# Editing a minibinder along the edge of an OB-fold

The starting design is a 73-residue minibinder that lays its second strand alongside a strand of its target, an OB-fold nucleic acid binding protein (tRNA/helicase type) from Desulfatibacillum. All structures and binding outcomes here come from computer prediction, and none is measured.

Target: MEPEVWEKGCMESDRIRWCEDGRYVKACGRVIIIHTPPTKSGKRVMFITLEDARGLFDVTVFENVSKRCAKIVLSQTVLVVEGVVNRFGLRGVSILARNIRASRRAND

Starting design: GRRVILLLSFNARDGGAFEKLYSIVGDYMSPEMIRSFLRSKGPETYIIRLDDKRMLVIIKRNDIVNVYFIVDN

Predicted structure:
Amino acid sequence: MEPEVWEKGCMESDRIRWCEDGRYVKACGRVIIIHTPPTKSGKRVMFITLEDARGLFDVTVFENVSKRCAKIVLSQTVLVVEGVVNRFGLRGVSILARNIRASRRAND
Amino acid sequence: GRRVILLLSFNARDGGAFEKLYSIVGDYMSPEMIRSFLRSKGPETYIIRLDDKRMLVIIKRNDIVNVYFIVDN
Repeated sequence: MEPEVWEKGCMESDRIRWCEDGRYVKACGRVIIIHTPPTKSGKRVMFITLEDARGLFDVTVFENVSKRCAKIVLSQTVLVVEGVVNRFGLRGVSILARNIRASRRAND
Repeated sequence: GRRVILLLSFNARDGGAFEKLYSIVGDYMSPEMIRSFLRSKGPETYIIRLDDKRMLVIIKRNDIVNVYFIVDN
């Protein structure tokens, strides 16, 4: 199934790259990489790299959201992410996830 | 069903650790990512999805690196 039929209303990765800091967005992509780095505070963060038809985009998932969605993130191929664009450094962009769910159209 | 296969287990501080990990994940992780992973203190995990059915799971804990290959049916 091609990415453009996965989920309606998603912003594509090449547009997310240029969004204003703090903009609320909905994005859909195939899971490519999940990274859980070491923690000093005891609070875990998860980084997810997703792919859509236009390229890659990154999602940051803090502990409060990951507690609700970790099973979905680890078991599902295509995710729908809603959250806030965070810009950092010169060109860094990530979505700070508020909610993550499985794409119904792609994971069946 | 899910099949889990342990491909490698080694100490992150061993000589040759970089080469061992690179041999499996070099198409997915840059040399810098691999070095950072091996050098860092504390538990760290990468999961790399190869396709709809296959993934690599790299777990470091107490300086022991385990690399798993997971196949879903």

Binder T45, I47 and R49 form backbone hydrogen bonds with target T36, I34 and I32, respectively. Between them, binder Y46 rests on target I33 and H35, while binder E44 lies against target P37 and P38. Both also hydrogen-bond to H35.

Each trial edits the binder and is compared with the baseline, the best design so far. An edit is carried forward only when it sets a new baseline.

## Trial 1: E44Q

Binder E44 hydrogen-bonds to target H35 and contacts P37 and P38. What happens when its acid becomes an amide?

Prediction: Computed binding goes down. Q44 keeps the same contacts, so the missing negative charge may be responsible.

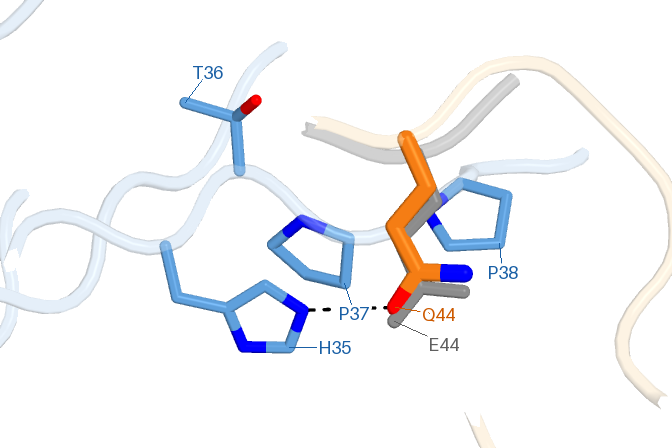
E44Q with target H35, T36, P37 and P38; the old side chain is gray, the new one orange and target residues blue. Here and below, any dashes link polar atoms that lie close in one sampled model; only those that persist from model to model count as bonds in the text.

## Trial 2: P43R

Binder P43, in the loop before the strand, only grazes target T36, P37 and P38. How does arginine fare here?

Prediction: Predicted binding is essentially unchanged. R43 brushes those residues and target R44, apparently too lightly to matter.

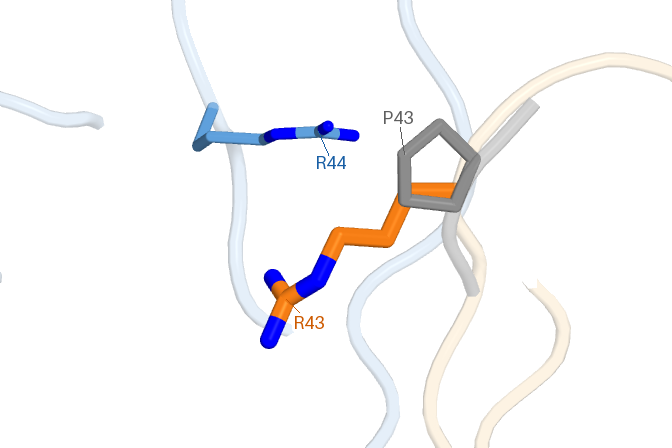
P43R beside target R44.

## Trial 3: Y46N

Binder Y46 rests on target I33 and H35 and hydrogen-bonds to H35. What does a small amide do in its place?

Prediction: The variant scores far below the baseline, with no reliable bound arrangement. Asparagine can hydrogen-bond, but probably cannot cover the surface that the ring does.

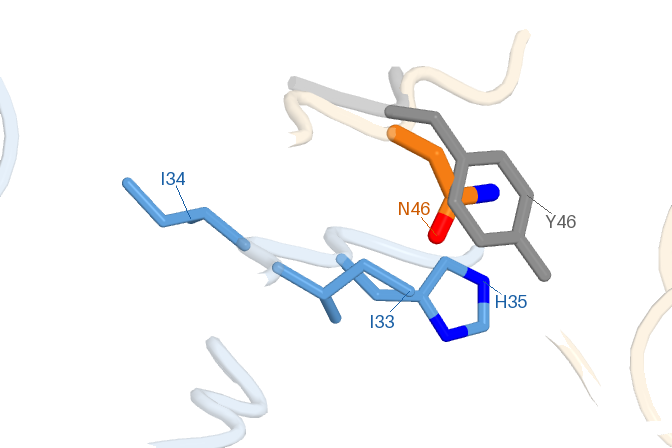
Y46N with target I33, I34 and H35.

## Trial 4: Y46D

How does aspartate compare with binder Y46 against target I33 and H35?

Prediction: Computed binding drops sharply, and the binder cannot be placed with confidence. An acid might pair with histidine, but this one is short and likely a poor neighbor for nonpolar I33.

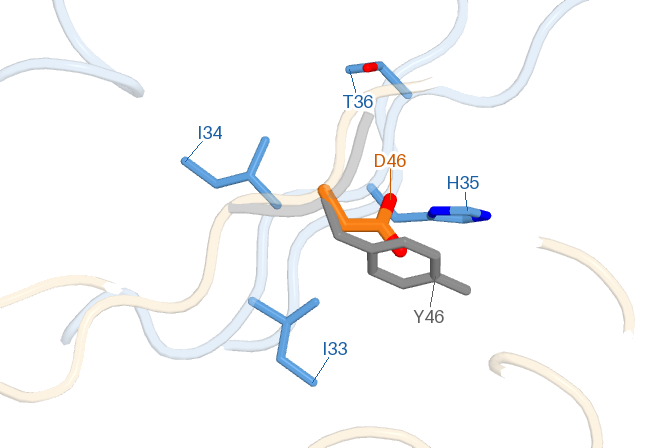
Y46D with target I33 through T36.

## Trial 5: E44M

Binder E44 combines a hydrogen bond to target H35 with packing against P37 and P38. What follows from a nonpolar chain of similar length?

Prediction: The design ranks much lower and has no dependable docking position. Methionine gives up both charge and strong hydrogen bonding, which may explain a larger loss than glutamine's.

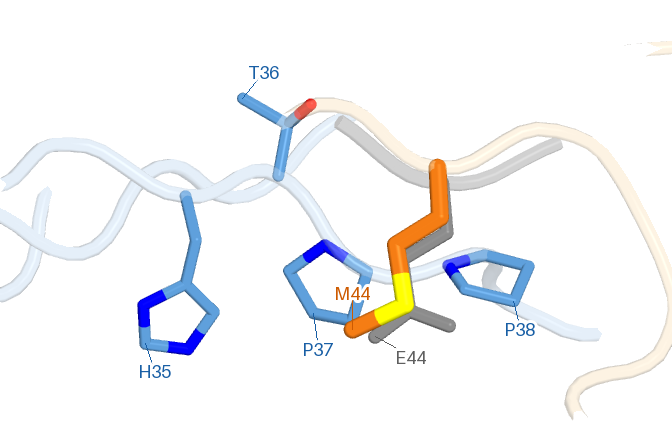
E44M with target H35 through P38.

## Trial 6: Y46I

Binder Y46 meets both nonpolar I33 and polar H35 on the target. How does isoleucine do there?

Prediction: Predicted binding is greatly reduced, leaving the binder's placement uncertain. Hydrophobicity alone seems insufficient without the flat ring or its hydroxyl.

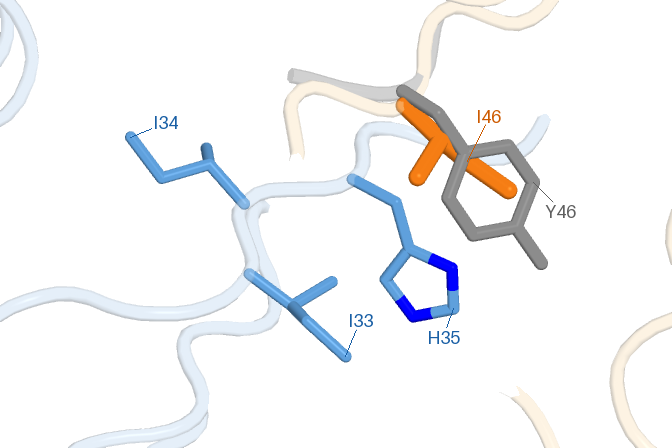
Y46I near target I33, I34 and H35.

## Trial 7: I47V

Binder I47 pairs its backbone with target I34 and rests against that side chain. What is the effect of trimming one carbon?

Prediction: The variant ranks higher, and I47V enters the baseline. V47 keeps the pairing and the packing, so the contacts do not explain the gain. Valine also suits strands and may simply fit more comfortably.

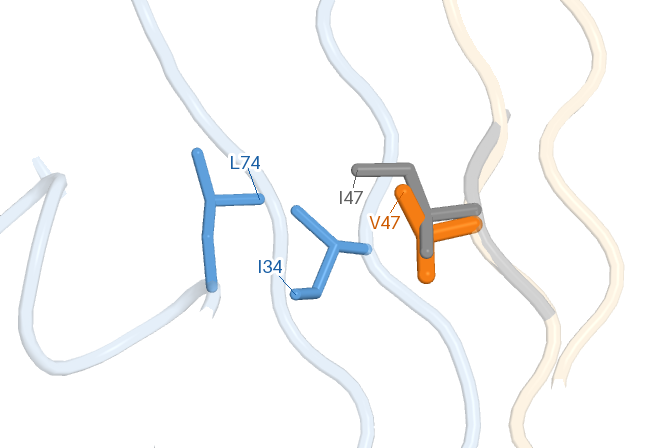
I47V with target I34 and L74.

## Trial 8: Y46L

With V47 next door, binder Y46 is replaced by leucine. What does that mean for the site over target I33 and H35?

Prediction: The design scores well below the baseline, and no trustworthy complex emerges. Leucine branches farther from the backbone than isoleucine, but it too lacks a ring and a hydrogen-bonding group.

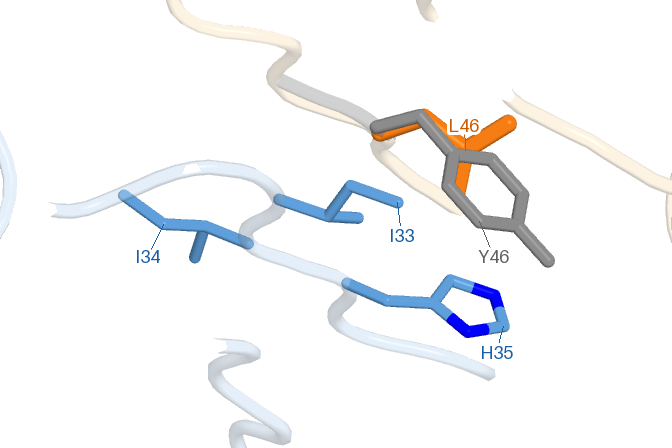
Y46L with target I33, I34 and H35.

## Trial 9: P43I

In this baseline, binder P43 lightly brushes target T36, P37, P38 and R44. What does a branched, nonpolar residue do in this loop?

Prediction: Computed binding goes down. I43 still skims T36 through P38, though no longer R44. Such faint contacts offer no clear explanation.

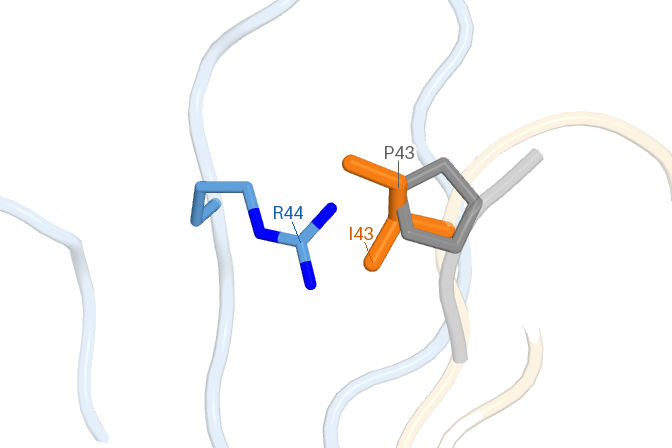
P43I beside target R44.

## Trial 10: T45H

Binder T45 meets target T36 through backbone hydrogen bonding. How does the larger histidine fare?

Prediction: The variant ranks far lower. H45 keeps the backbone pairing and even adds hydrogen bonding and packing with T36. Its bulk may strain the fit between the strands; extra contacts do not guarantee a better design.

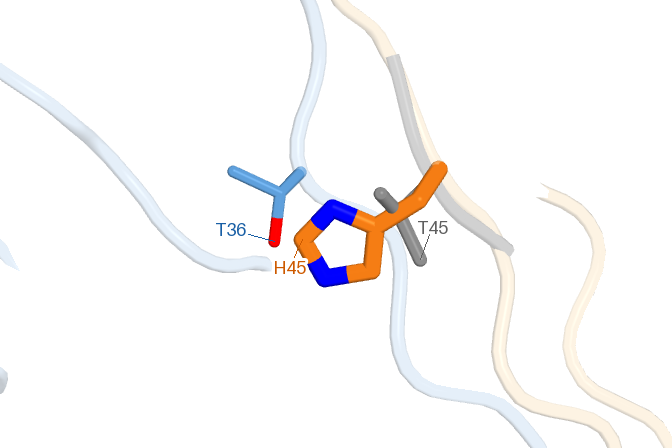
T45H opposite target T36.

## Trial 11: Y28F

Binder Y28 lies in a loop that just reaches target I33. What comes of removing its hydroxyl?

Prediction: The design ranks about level with the baseline, so tyrosine stays. F28 makes the same glancing contact, suggesting that the hydroxyl contributes little.

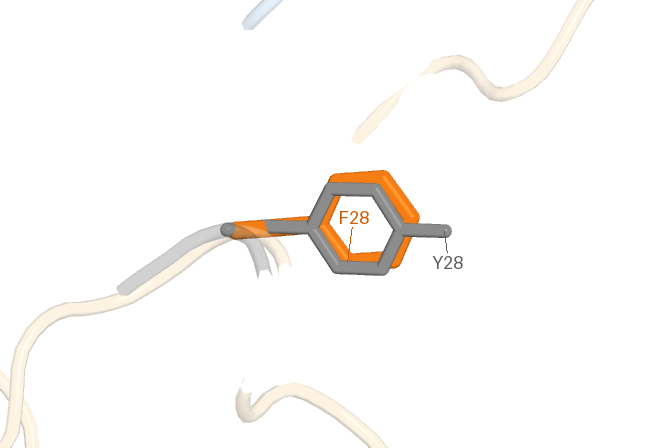
Y28F, with no target residue near enough to draw.

## Trial 12: P43E

Binder P43 skims target T36 through P38 and R44. What happens with a negative charge here?

Prediction: Predicted binding is about the same, and proline stays. E43 forms a salt bridge with target R44. Since arginine here also changes little, charge seems unimportant, perhaps because water competes for the pairing.

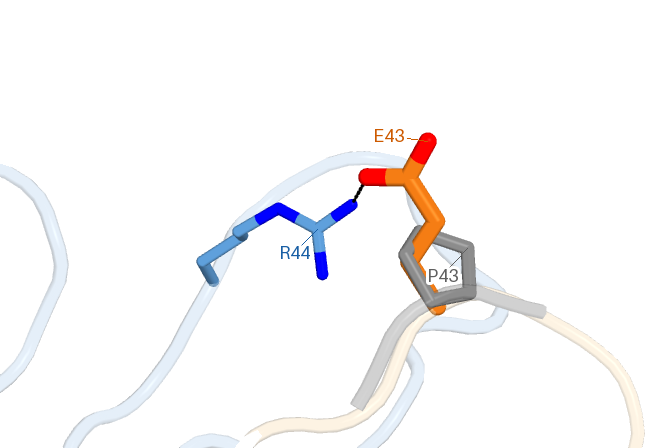
P43E with target R44.

## Trial 13: Y46S

Serine keeps a hydroxyl but has no ring. How does it compare with binder Y46, which packs against target I33 and H35 and hydrogen-bonds to the latter?

Prediction: Computed binding falls steeply, with no convincing bound structure. A hydroxyl so near the backbone probably cannot stand in for tyrosine's, and the packing surface is gone.

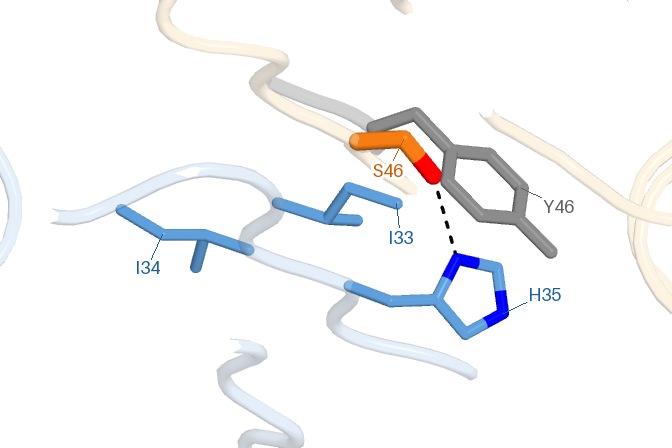
Y46S with target I33, I34 and H35.

## Trial 14: T45S

Binder T45 pairs through its backbone with target T36. What does losing its methyl group do?

Prediction: The variant scores above the baseline, so T45S joins I47V. S45 makes the same backbone contact. Together with the histidine result, this suggests that the position prefers a small side chain.

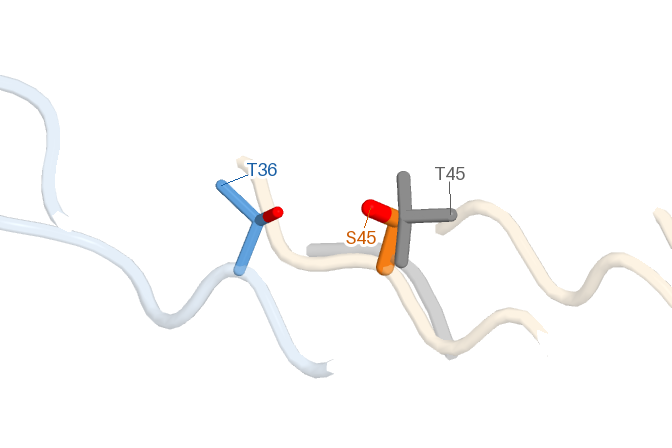
T45S opposite target T36.

## Trial 15: E44D

Binder E44 hydrogen-bonds to target H35 and lies against P37 and P38. How does a shorter acid fare?

Prediction: Predicted binding is improved, and E44D is carried forward with T45S and I47V. D44 keeps the H35 bond and the P38 contact but lets go of P37. Binder S40 now packs against target P38, and binder I48 against target I33. The shorter acid may draw the chains closer while keeping the charge that glutamine and methionine lack.

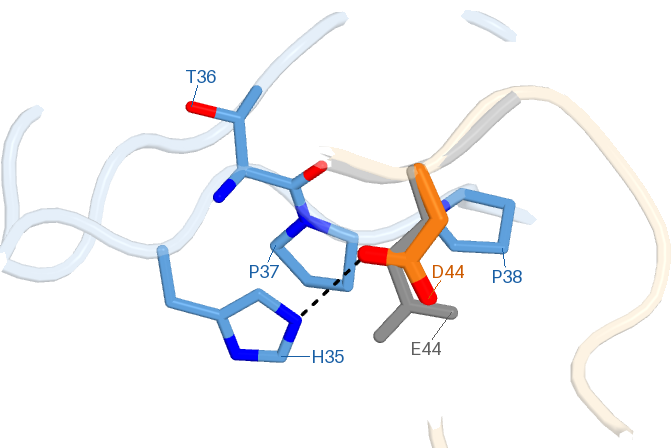
E44D with target H35 through P38.

## Trial 16: I48W

Binder I48 now rests on target I33. What happens when it becomes tryptophan?

Prediction: The design ranks much lower. W48 still contacts I33, but binder Y46 no longer does. The large ring seems to crowd the tyrosine off the residue they shared.

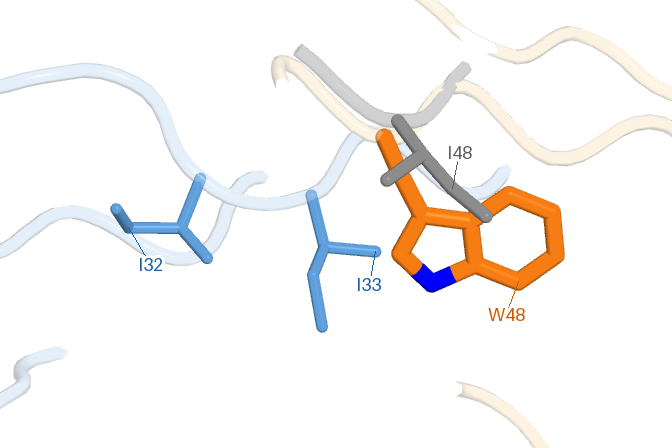
I48W with target I32 and I33.

## Trial 17: K41D

Binder K41 sits in the loop, in faint contact with target P38. What does reversing its charge do?

Prediction: Predicted binding is greatly reduced, and the binder's position becomes uncertain. So light a contact does not explain the loss; a change in the loop's shape or charge balance is possible.

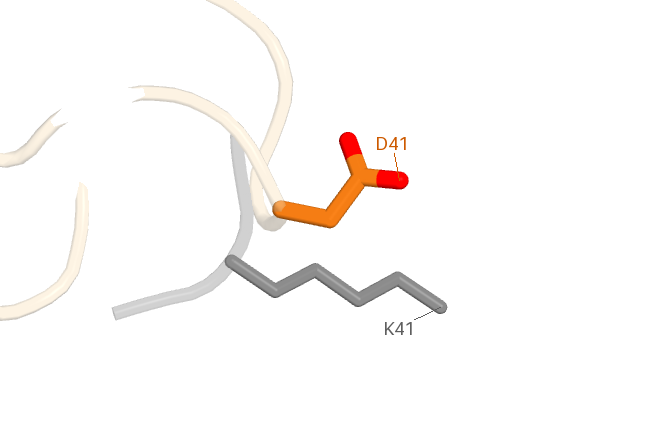
K41D laid onto the baseline's pose, with no target residue near enough to draw.

## Trial 18: R49T

Binder R49 pairs with the backbone of target I32, and in this baseline it also lies against V31 and hydrogen-bonds to the backbone of L74. How does threonine compare?

Prediction: The variant scores far below the baseline and yields no reliable complex. Threonine suits strands, but is probably too short to span V31 and reach L74.

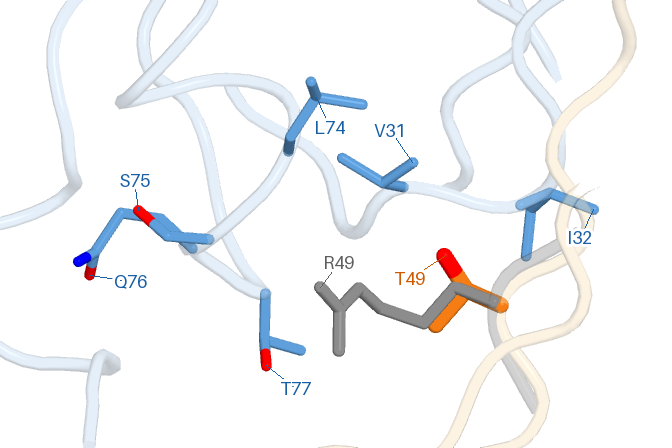
R49T laid onto the baseline's pose, with target V31, I32 and L74 through T77.

## Trial 19: Y46L

Binder Y46 still contacts target I33 and H35 and hydrogen-bonds to H35. How does leucine fare now that D44 and S45 are present?

Prediction: Computed binding again goes down sharply. This time the complex can be modelled, with L46 against H35, but the hydrogen bond and I33 contact are gone. Binder I48 also loses target I33, and binder R49 loses its bond to target L74. The tyrosine appears to help seat the rest of the strand.

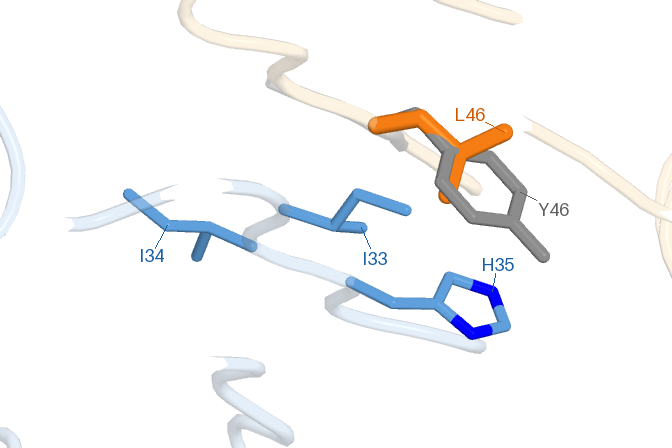
Y46L on the updated baseline, with target I33, I34 and H35.

## The resulting design

The best design is E44D/T45S/I47V. It ranks far above the start, and its interface is predicted with confidence.

Final design: GRRVILLLSFNARDGGAFEKLYSIVGDYMSPEMIRSFLRSKGPDSYVIRLDDKRMLVIIKRNDIVNVYFIVDN

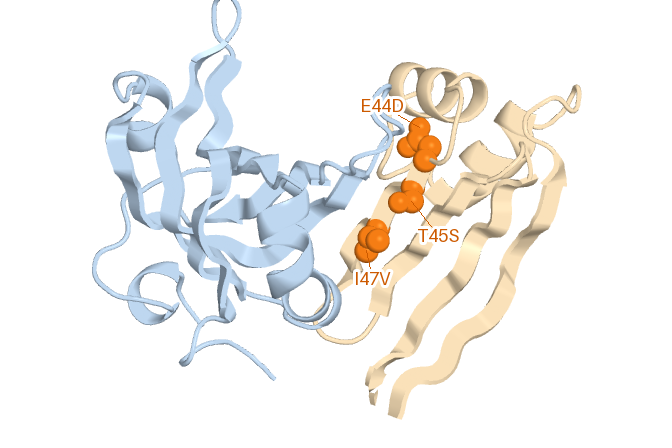
The whole final complex, with the target pale blue, the binder pale orange and the E44D/T45S/I47V side chains as orange spheres.

## What this target wants from a binder

The predictions favor a strand whose backbone pairs with target I32, I34 and T36. Across from T36 and I34, compact side chains do best: serine at binder position 45 and valine at 47.

Binder position 46 favors tyrosine, which covers target I33 and H35 and hydrogen-bonds to H35. Every replacement tried ranks far lower, though no other aromatic is tested. Position 44 favors a short acid beside target H35 and P38. Isoleucine at 48 shares I33 with the tyrosine, and the long arginine at 49 reaches target V31 and the L74 backbone.

The predictions argue against bulk at binder positions 45 and 48, a neutral residue at 44, shortening R49, aspartate at 41 and isoleucine at 43. Adding charge at 43 or removing the hydroxyl at 28 makes little computed difference. Each predicted gain comes from trimming a side chain by one carbon while keeping its chemistry.